Minibinder substitutions against a Halanaerobium PD-(D/E)XK nuclease superfamily protein

A glutamate on one of the target's strands is the most distinctive residue of this site: the starting binder meets it with salt bridges, a hydrogen bond to its backbone and a leucine resting against it. The target is a PD-(D/E)XK nuclease superfamily protein from Halanaerobium, possibly a single domain of it, and the binder is a 94-residue miniprotein that docks through its first two helices.

Target sequence: MTEYEIVEDCYTKLLNMDNIKEVHLEIPYMSKVIDMVIIENNSRIITIEFKLQNWRKALNQAKVHKYGADEAYICMPEPKQGFKEEFIELLKKKGIGLFKYDSKQKIPFEKIVDARKEANRWQPRIDLLKEMITKVKLAAQENEIAAV

Starting binder: GVSRRDARFLRELLKRIISQLAKMGREDLMVEFVLEYHRNKARVYDEVTNLEEVGEVMAELAKAVAERYGAEYVLPDLYKVVREFVEEKRREMQ

Computed backbone of the complex, before any changes:
């Protein structure tokens, strides 16, 4: 099972959920690309970084998301030995959430750690994320027209 | 359509090109490359049928972006990223 397969499975399943307004993939933000951005019906912006194993790398990537998003998550399949205690404690310290991926579920992931809304969010960084989402939406619309 | 394998390769190569542009101090080009990828995703997914074509199409997108923004100097480094990616994945498939 690859990261791509997890991302596509989550994308498809999330679009069928009543509380989800939009799901976007590969959003450029602050020198990185966010794997997935969810916009809920109440306009909350949630980010998800997907990884199979390298939780340290995922954690460093997700830290940047917190500047623009309401909540930032990492999504991973559960390792055979379970999630390391060090990982869980760092997530809680940094306010980054964790979803456990399960391909067999209609809702593709279970929340293991709650994300915390970042108190030091600066409006220009929130606006930057919204701008990037808008630019990607427009670029994707051009693709749909051209695909005819 | 694109195979699951080839779509995975497109995603992986996208991330490597982005990383290279960021390392070169060209976050602006990184953003523009991501936008160009989104503009072409359906066509790319329709046209790509193997690893070599993954490399070719991503190099074409990189060239288009670099030329549009007068930044062709980045292309040798980006082409190297593409070539190394293709060679790496070819070896893994044996």

All structures and binding effects here are computed, and none has been measured in a laboratory. Substitutions are always in the binder, and each mutant is built on and compared with the incumbent, the best design so far.

1. The first mutant carries p.Val31Trp in helix 2, where the valine rests on target Pro28. Under this substitution, predicted affinity for the target goes down sharply. No reliable bound arrangement emerges, so there are no new contacts to inspect. A reasonable inference is that an indole cannot fit where a small branched side chain meets the rigid proline ring. The starting design remains the incumbent.

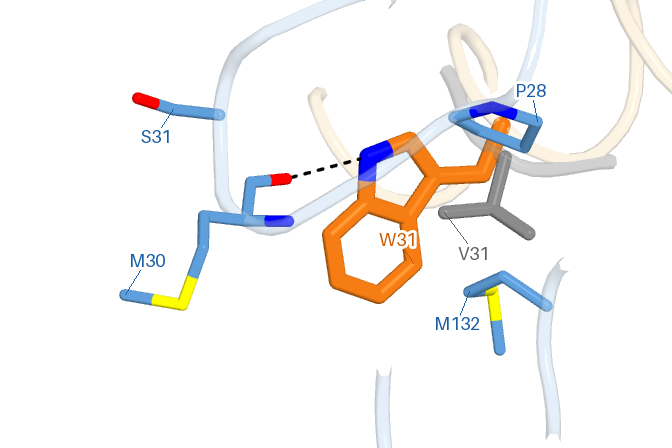
Close-up of p.Val31Trp, with the old side chain in gray, the new one in orange, and target Pro28, Met30, Ser31 and Met132 in blue. Each close-up shows one of several predicted models, with close polar atoms joined by dashes; the text counts only contacts that most of the models share.

2. Further along helix 2, p.Ala42Gly changes a residue whose backbone hydrogen-bonds to target Asn143. Once it is introduced, the modelled interaction persists essentially unaltered. Glycine only grazes that asparagine, and binder Arg11 loses its salt bridge to target Glu26, so neither contact seems indispensable. The alanine stays.

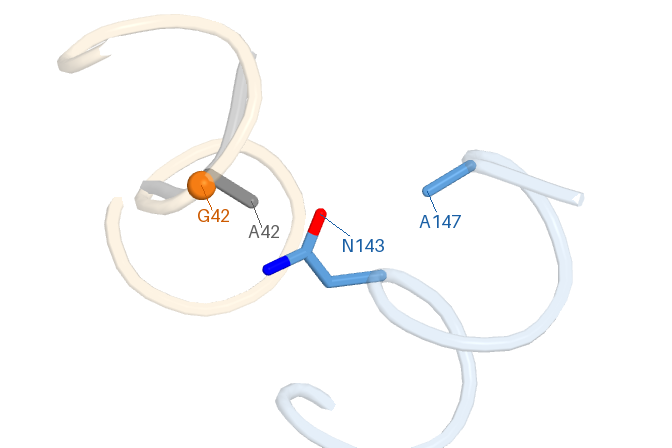
The p.Ala42Gly substitution beside target Asn143 and Ala147.

3. This mutant combines p.Glu27Asn, p.Leu35Glu and p.Asn40Gln in helix 2. The original glutamate touches target Met30 and hydrogen-bonds to target Ser31, the leucine lies on target Lys135 and Val136, and the asparagine skims target Asn143. If we introduce all three, what we see is much looser predicted binding. The complex cannot be placed with confidence. Putting a carboxylate against the target's valine is a plausible cause, but the substitutions are not separated, and none is kept.

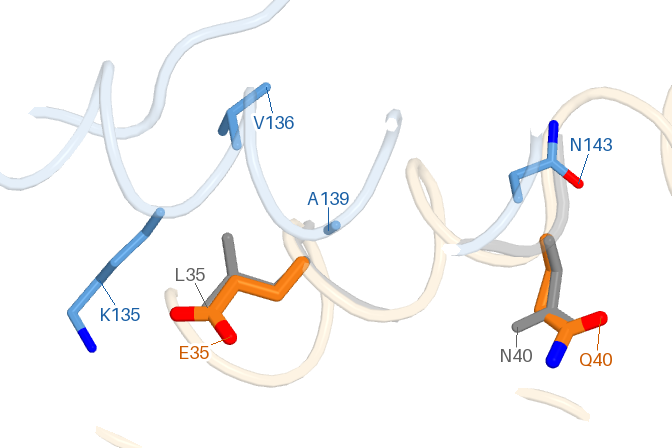
The p.Leu35Glu and p.Asn40Gln substitutions with target Lys135, Val136, Ala139 and Asn143.

4. In helix 1, p.Arg8Ala replaces an arginine that leans on target Thr2. Under this substitution, computed affinity goes up substantially, and the mutant becomes the incumbent. Alanine touches both Thr2 and Tyr4 of the target. Elsewhere, binder Lys15 gains a salt bridge to target Glu49, and binder Leu35 reaches target Ala139. Removing a long, charged side chain that makes no salt bridge to the target probably lets the helix settle more comfortably.

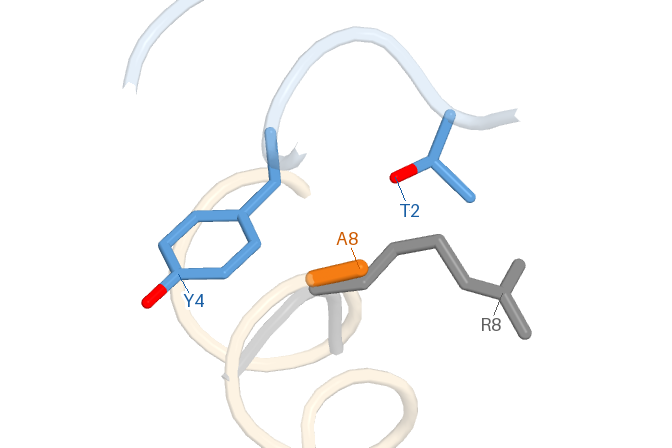
The p.Arg8Ala substitution next to target Thr2 and Tyr4.

5. Next is p.His38Trp in helix 2. The histidine hydrogen-bonds to the backbone of target Leu25 and Glu26 and sits against target Val136. Once tryptophan is introduced, the predicted interaction weakens. The larger ring touches all those residues plus target Ala139, but the hydrogen bonds are gone. Extra nonpolar contact apparently does not pay for leaving the strand's backbone without its partner, and histidine is retained.

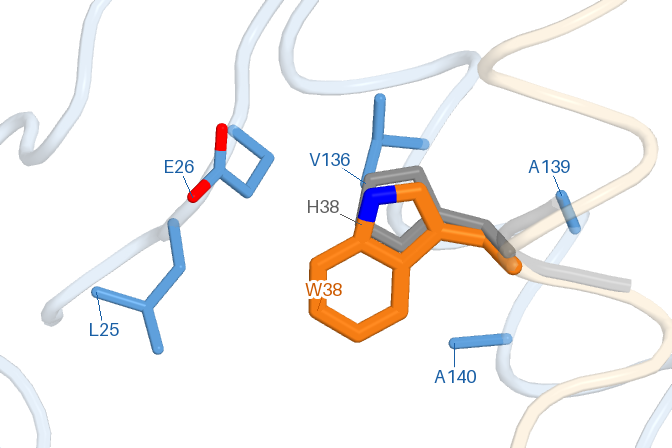
The p.His38Trp substitution among target Leu25, Glu26, Val136 and Ala139.

6. Near the start of helix 1, p.Arg4Pro replaces an arginine that only brushes target Tyr4 and Glu5. If we introduce it, what we see is steady binding in the model. Proline rests on target Glu5, while binder Arg11 ends up near the like charge of target Lys51. Proline is often tolerated in a helix's first turn, which may explain the indifference. The incumbent is unchanged.

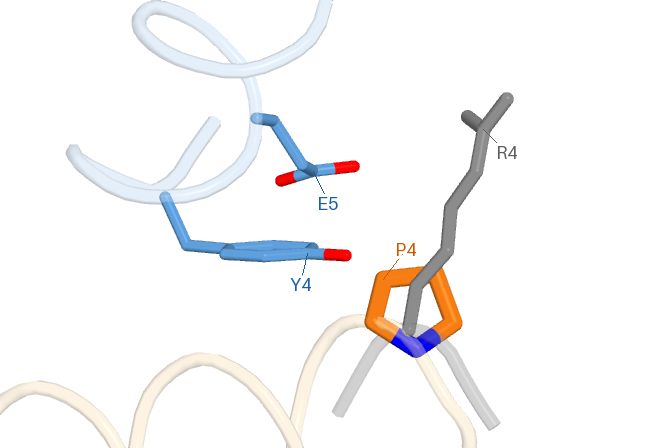
The p.Arg4Pro substitution with target Tyr4 and Glu5.

7. Helix 1 now takes p.Ala7Glu, p.Ala8Phe and p.Ile18Met together. Both alanines touch target Tyr4, the second also touches target Thr2, and the isoleucine meets target Val33. Under these substitutions, predicted affinity falls steeply. The glutamate hydrogen-bonds to target Tyr4 but lies near target Glu8, the phenylalanine keeps only the tyrosine contact, and the methionine still meets the valine. Binder Leu14 and Lys15 lose target Glu26 and Glu49, respectively. Charge repulsion and crowding could both contribute, and the set is dropped.

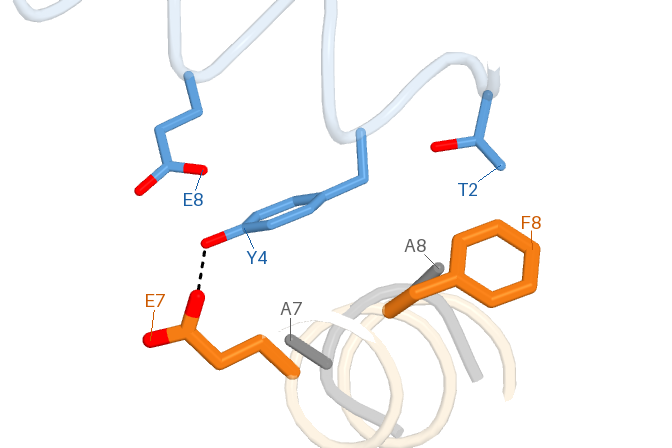
The p.Ala7Glu and p.Ala8Phe substitutions near target Thr2, Tyr4 and Glu8.

8. On its own, p.Ile18Ala shortens the helix 1 side chain that lies against target Val33. Once it is introduced, the computed interaction strengthens, and it joins p.Arg8Ala in the incumbent. Alanine hardly reaches the valine, and no new contact accounts for the gain. Perhaps isoleucine is too bulky for the helix to sit at its best against this strand.

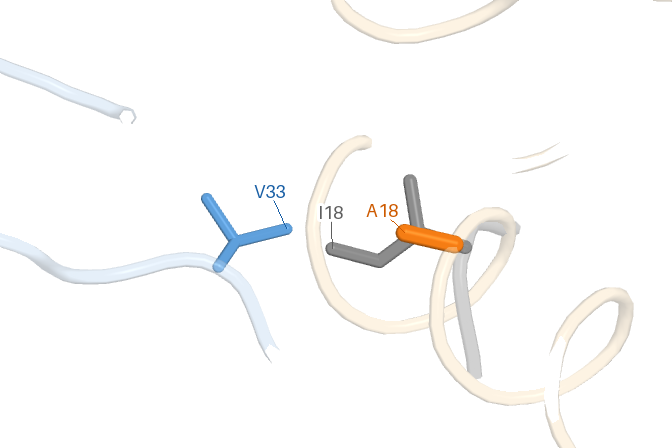
The p.Ile18Ala substitution opposite target Val33.

9. This mutant carries p.Arg11Asn, p.His38Tyr and p.Asn40His. The helix 1 arginine forms salt bridges with target Glu3 and Asp35 and touches target Tyr4. In helix 2, the histidine bonds to the backbone of target Glu26 and contacts target Val136, while the asparagine grazes target Asn143. If we introduce the set, we see far looser predicted binding, so the incumbent stands. Binder Asn11 and Tyr38 both hydrogen-bond to target Glu26, and binder His40 stays peripheral. The arginine's salt bridges vanish, and binder Lys15 trades target Glu49 for target Glu3. Losing a positive charge among acids probably hurts, though the tyrosine could matter as much.

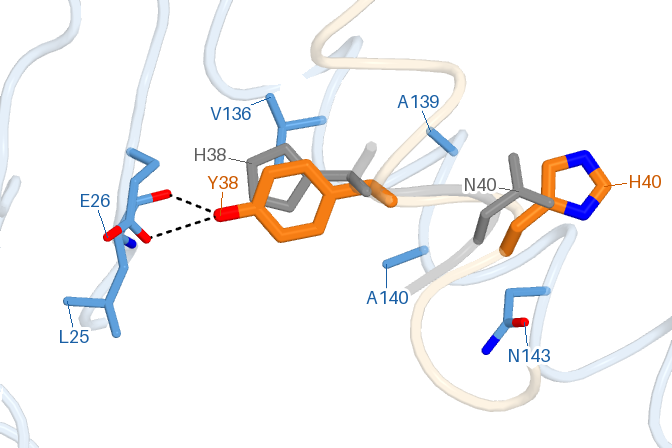
The p.His38Tyr and p.Asn40His substitutions with target Leu25, Glu26, Val136 and Asn143.

10. Here p.Arg4Pro is applied to the current incumbent, in which the arginine forms a salt bridge with target Glu5. Under this substitution, modelled affinity holds steady. Proline lies against that glutamate instead, and binder Ala8 slips off target Tyr4. A salt bridge at the rim is probably worth little, since water competes for both charges. The substitution is not taken up.

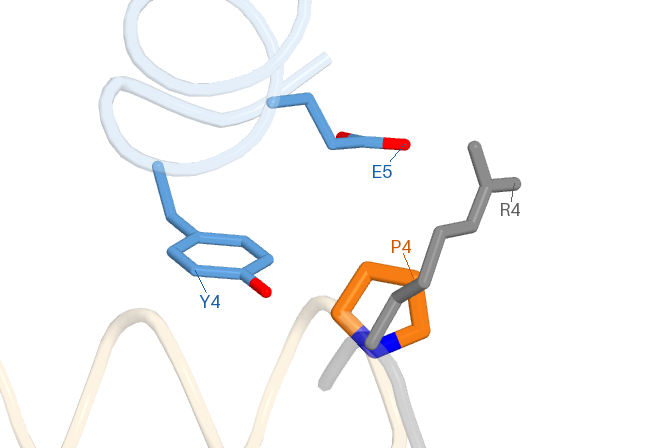
The p.Arg4Pro substitution alongside target Tyr4 and Glu5.

11. In helix 2, p.Met30Arg replaces a methionine lying across target Pro28 and Ser31. Once it is introduced, the predicted interaction weakens greatly, and methionine stays. Arginine leaves the proline and hydrogen-bonds to the backbone of target Lys32. Binder Ala22, Glu27 and Ala42 lose their respective contacts with target Ser31, Met30 and Asn143. A long cation may be awkward beside the target's lysine, and accommodating it seems to shift the binder.

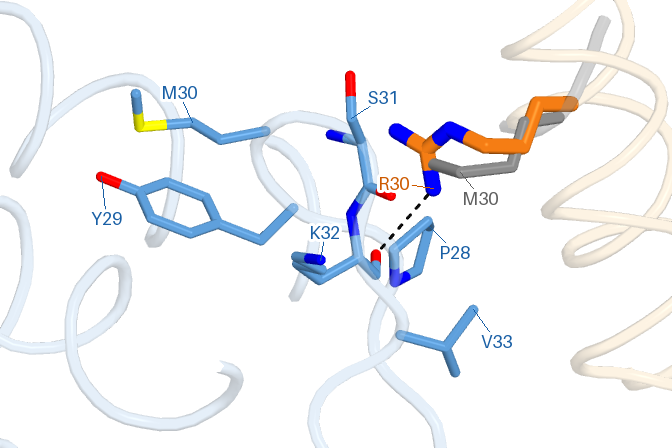
The p.Met30Arg substitution against the target stretch from Pro28 to Val33.

12. Now p.Arg4Pro, p.Met30Ala and p.Ala42Arg come together. The old residues respectively pair with target Glu5, cover target Pro28 and Ser31, and make a backbone hydrogen bond to target Asn143. If we introduce them, computed binding stays about level, and the incumbent remains. Proline touches the glutamate, alanine has no lasting contact, and arginine skims the asparagine. Binder Arg11 leaves target Tyr4 and bonds to the backbone of target Phe50. Unless the other changes compensate, the methionine is dispensable, suggesting that mutant 11 suffers from what arginine adds.

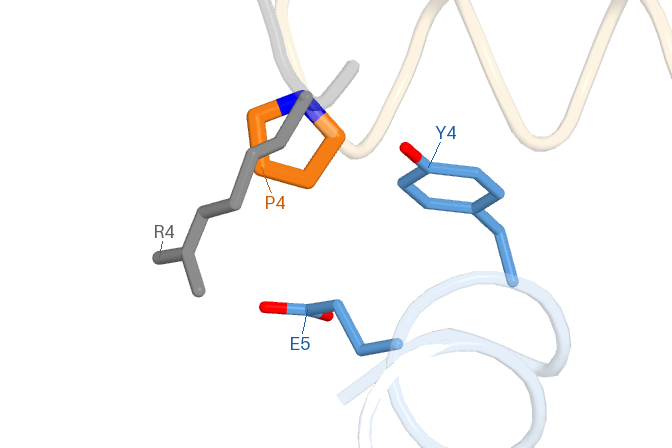
The p.Arg4Pro part of this mutant, with target Tyr4 and Glu5.

13. Late in helix 2, p.Tyr45Ala removes a ring that scarcely reaches target Tyr4. Under this substitution, expected affinity holds steady. Alanine makes no persistent contact, and binder Ala8 loses touch with target Thr2. The binder's tyrosine seems to contribute little to the interface, and with nothing gained it is left in place.

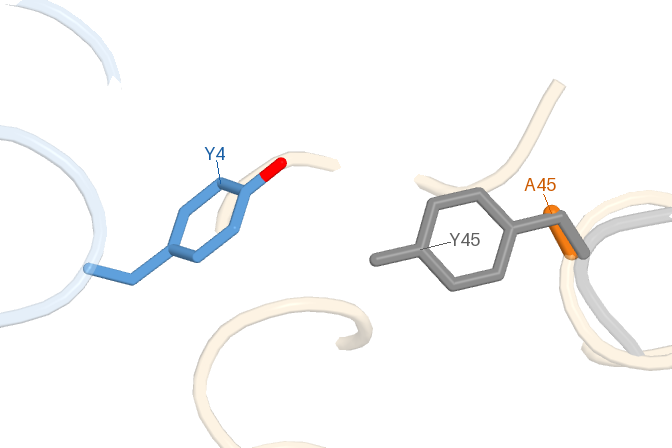
The p.Tyr45Ala substitution near target Tyr4.

14. This time p.His38Tyr comes alone, replacing the histidine that bonds to the backbone of target Glu26 and rests on target Val136. Once it is introduced, the modelled interaction weakens severely. Tyrosine bonds to the backbone of target Leu25 instead and presses on target Glu26, Val136 and Ala139. Binder Arg11 gives up its salt bridges with target Glu3 and Asp35 for one with target Glu26. As with tryptophan, a larger ring seems unable to reproduce the histidine's hydrogen-bond geometry. This could suffice to explain mutant 9, and histidine stays.

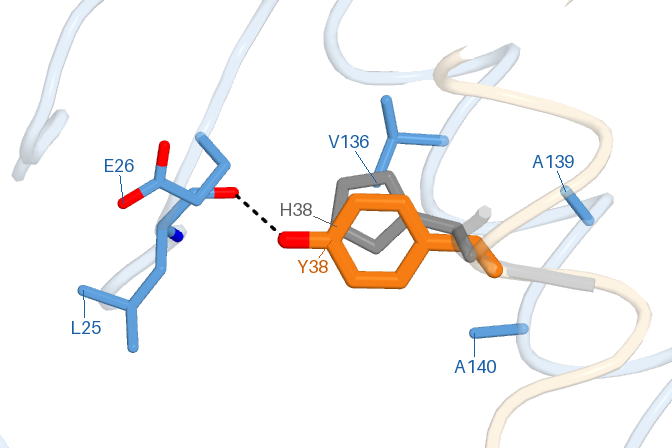
The p.His38Tyr substitution among target Leu25, Glu26, Val136 and Ala139.

15. This mutant joins p.Arg4Pro, p.Ala8Gln and p.Glu53Ser. The arginine pairs with target Glu5, the alanine touches target Thr2 and Tyr4, and the glutamate, in helix 3, has no regular target partner. If we introduce all three, what we see is tighter predicted binding, and the mutant becomes the incumbent. Glutamine lies against target Thr2 and Glu3 and hydrogen-bonds to the backbone of target Glu3 and Tyr4. Proline meets target Glu5, serine stays out of contact, and binder Arg11 bonds to the backbone of target Phe50. A neutral amide suits the exposed backbone at the start of a target helix, which may explain the gain, but no mutant isolates the glutamine.

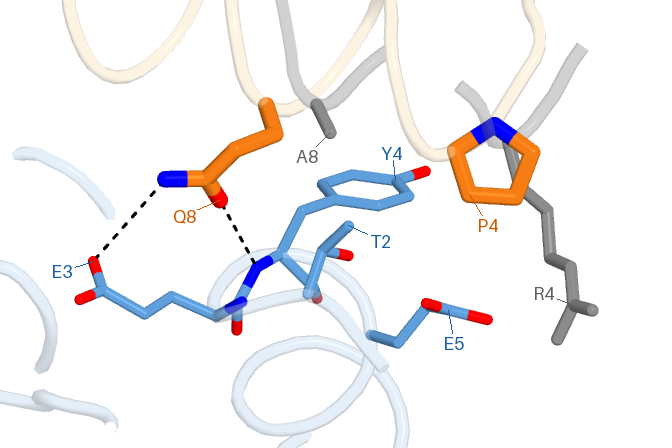
The p.Ala8Gln and p.Arg4Pro substitutions with target Thr2, Glu3, Tyr4 and Glu5.

16. Taken singly, p.Ala42Arg lengthens the helix 2 residue whose backbone bonds to target Asn143. Under this substitution, computed affinity holds steady. Arginine keeps that bond and reaches target Ala147, while binder Lys41 loses its own backbone bond to the asparagine. Together with the glycine result, this suggests that the side chain matters little here. Alanine is retained.

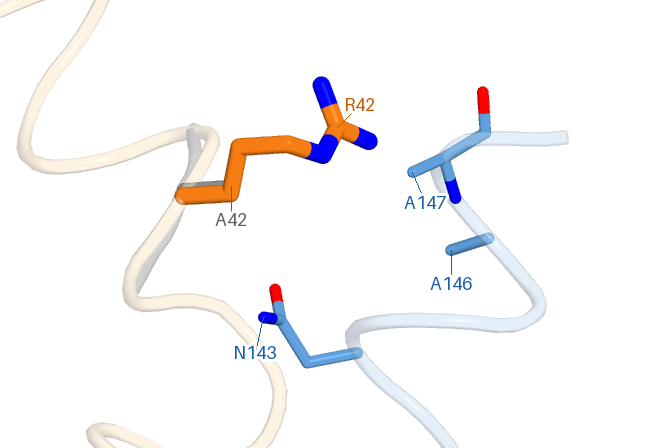
The p.Ala42Arg substitution beside target Asn143, Ala146 and Ala147.

17. Early in helix 2, p.Glu27Asp shortens an acid that touches target Met30 and hydrogen-bonds to target Ser31. Once it is introduced, the predicted interaction persists much as before. Aspartate leaves the methionine but sits against the serine and keeps the hydrogen bond, so either carboxylate appears adequate. The incumbent keeps its glutamate.

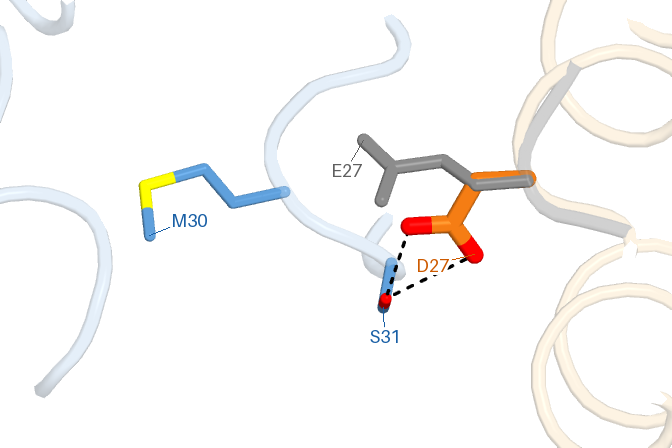
The p.Glu27Asp substitution at target Met30 and Ser31.

18. This mutant combines p.Ala22Thr in helix 1 with p.Met30Lys and p.Leu35Trp in helix 2. The alanine touches target Ser31, the methionine target Pro28 and Ser31, and the leucine target Lys135 and Val136. If we introduce them, we see much looser binding in the model, and none is kept. Threonine retains its contact, lysine bonds to the backbone of target Met30 and Lys32, and tryptophan loses the valine. Binder Glu27 no longer bonds to target Ser31. The lysine echoes the arginine of mutant 11, although an oversized tryptophan could also be responsible.

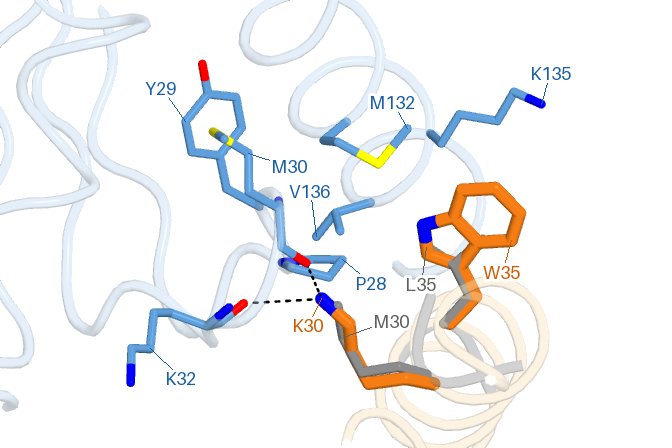
The p.Met30Lys and p.Leu35Trp substitutions with target Pro28, Met30, Lys32, Lys135 and Val136.

The best design overall is mutant 15, which is predicted to bind far better than the start and differs from it by p.Arg4Pro, p.Arg8Gln, p.Ile18Ala and p.Glu53Ser.

Final binder: GVSPRDAQFLRELLKRIASQLAKMGREDLMVEFVLEYHRNKARVYDEVTNLESVGEVMAELAKAVAERYGAEYVLPDLYKVVREFVEEKRREMQ

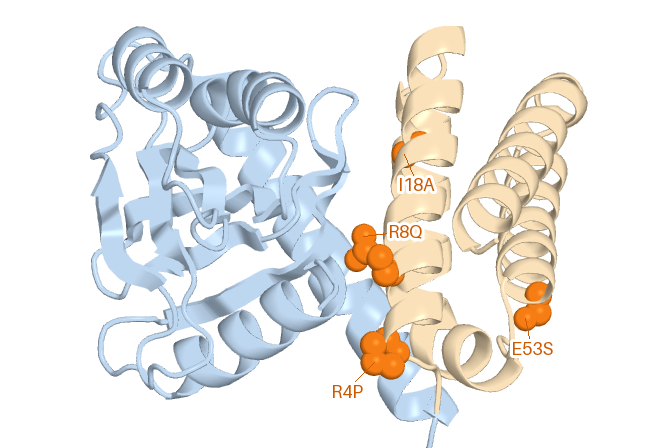
The whole final complex, with the target in pale blue, the binder in pale orange and the side chains that differ from the start as orange spheres.

So what does this target want? On binder helix 1, the predictions favor positive charges at positions 11 and 15, facing target Glu3, Asp35 and Glu49, though neither position is tested alone. They prefer alanine to isoleucine at 18 and alanine to arginine at 8, where the best design has a glutamine that bonds to the target's backbone.

On helix 2, they favor binder His38 against the backbone of target Glu26, with the untested binder Leu14 and Lys41 meeting the same residue. Modest aliphatic side chains suit binder position 31, over target Pro28, and probably 35, over target Val136. Either acid serves at binder position 27, while 4, 42 and 45 tolerate the changes tried.

In the binder, the predictions argue against tryptophan at 31, larger aromatic rings at 38 and arginine at 30. Lysine at 30, glutamate at 7, phenylalanine at 8, and glutamate or tryptophan at 35 are also suspect, though only on the evidence of combined substitutions.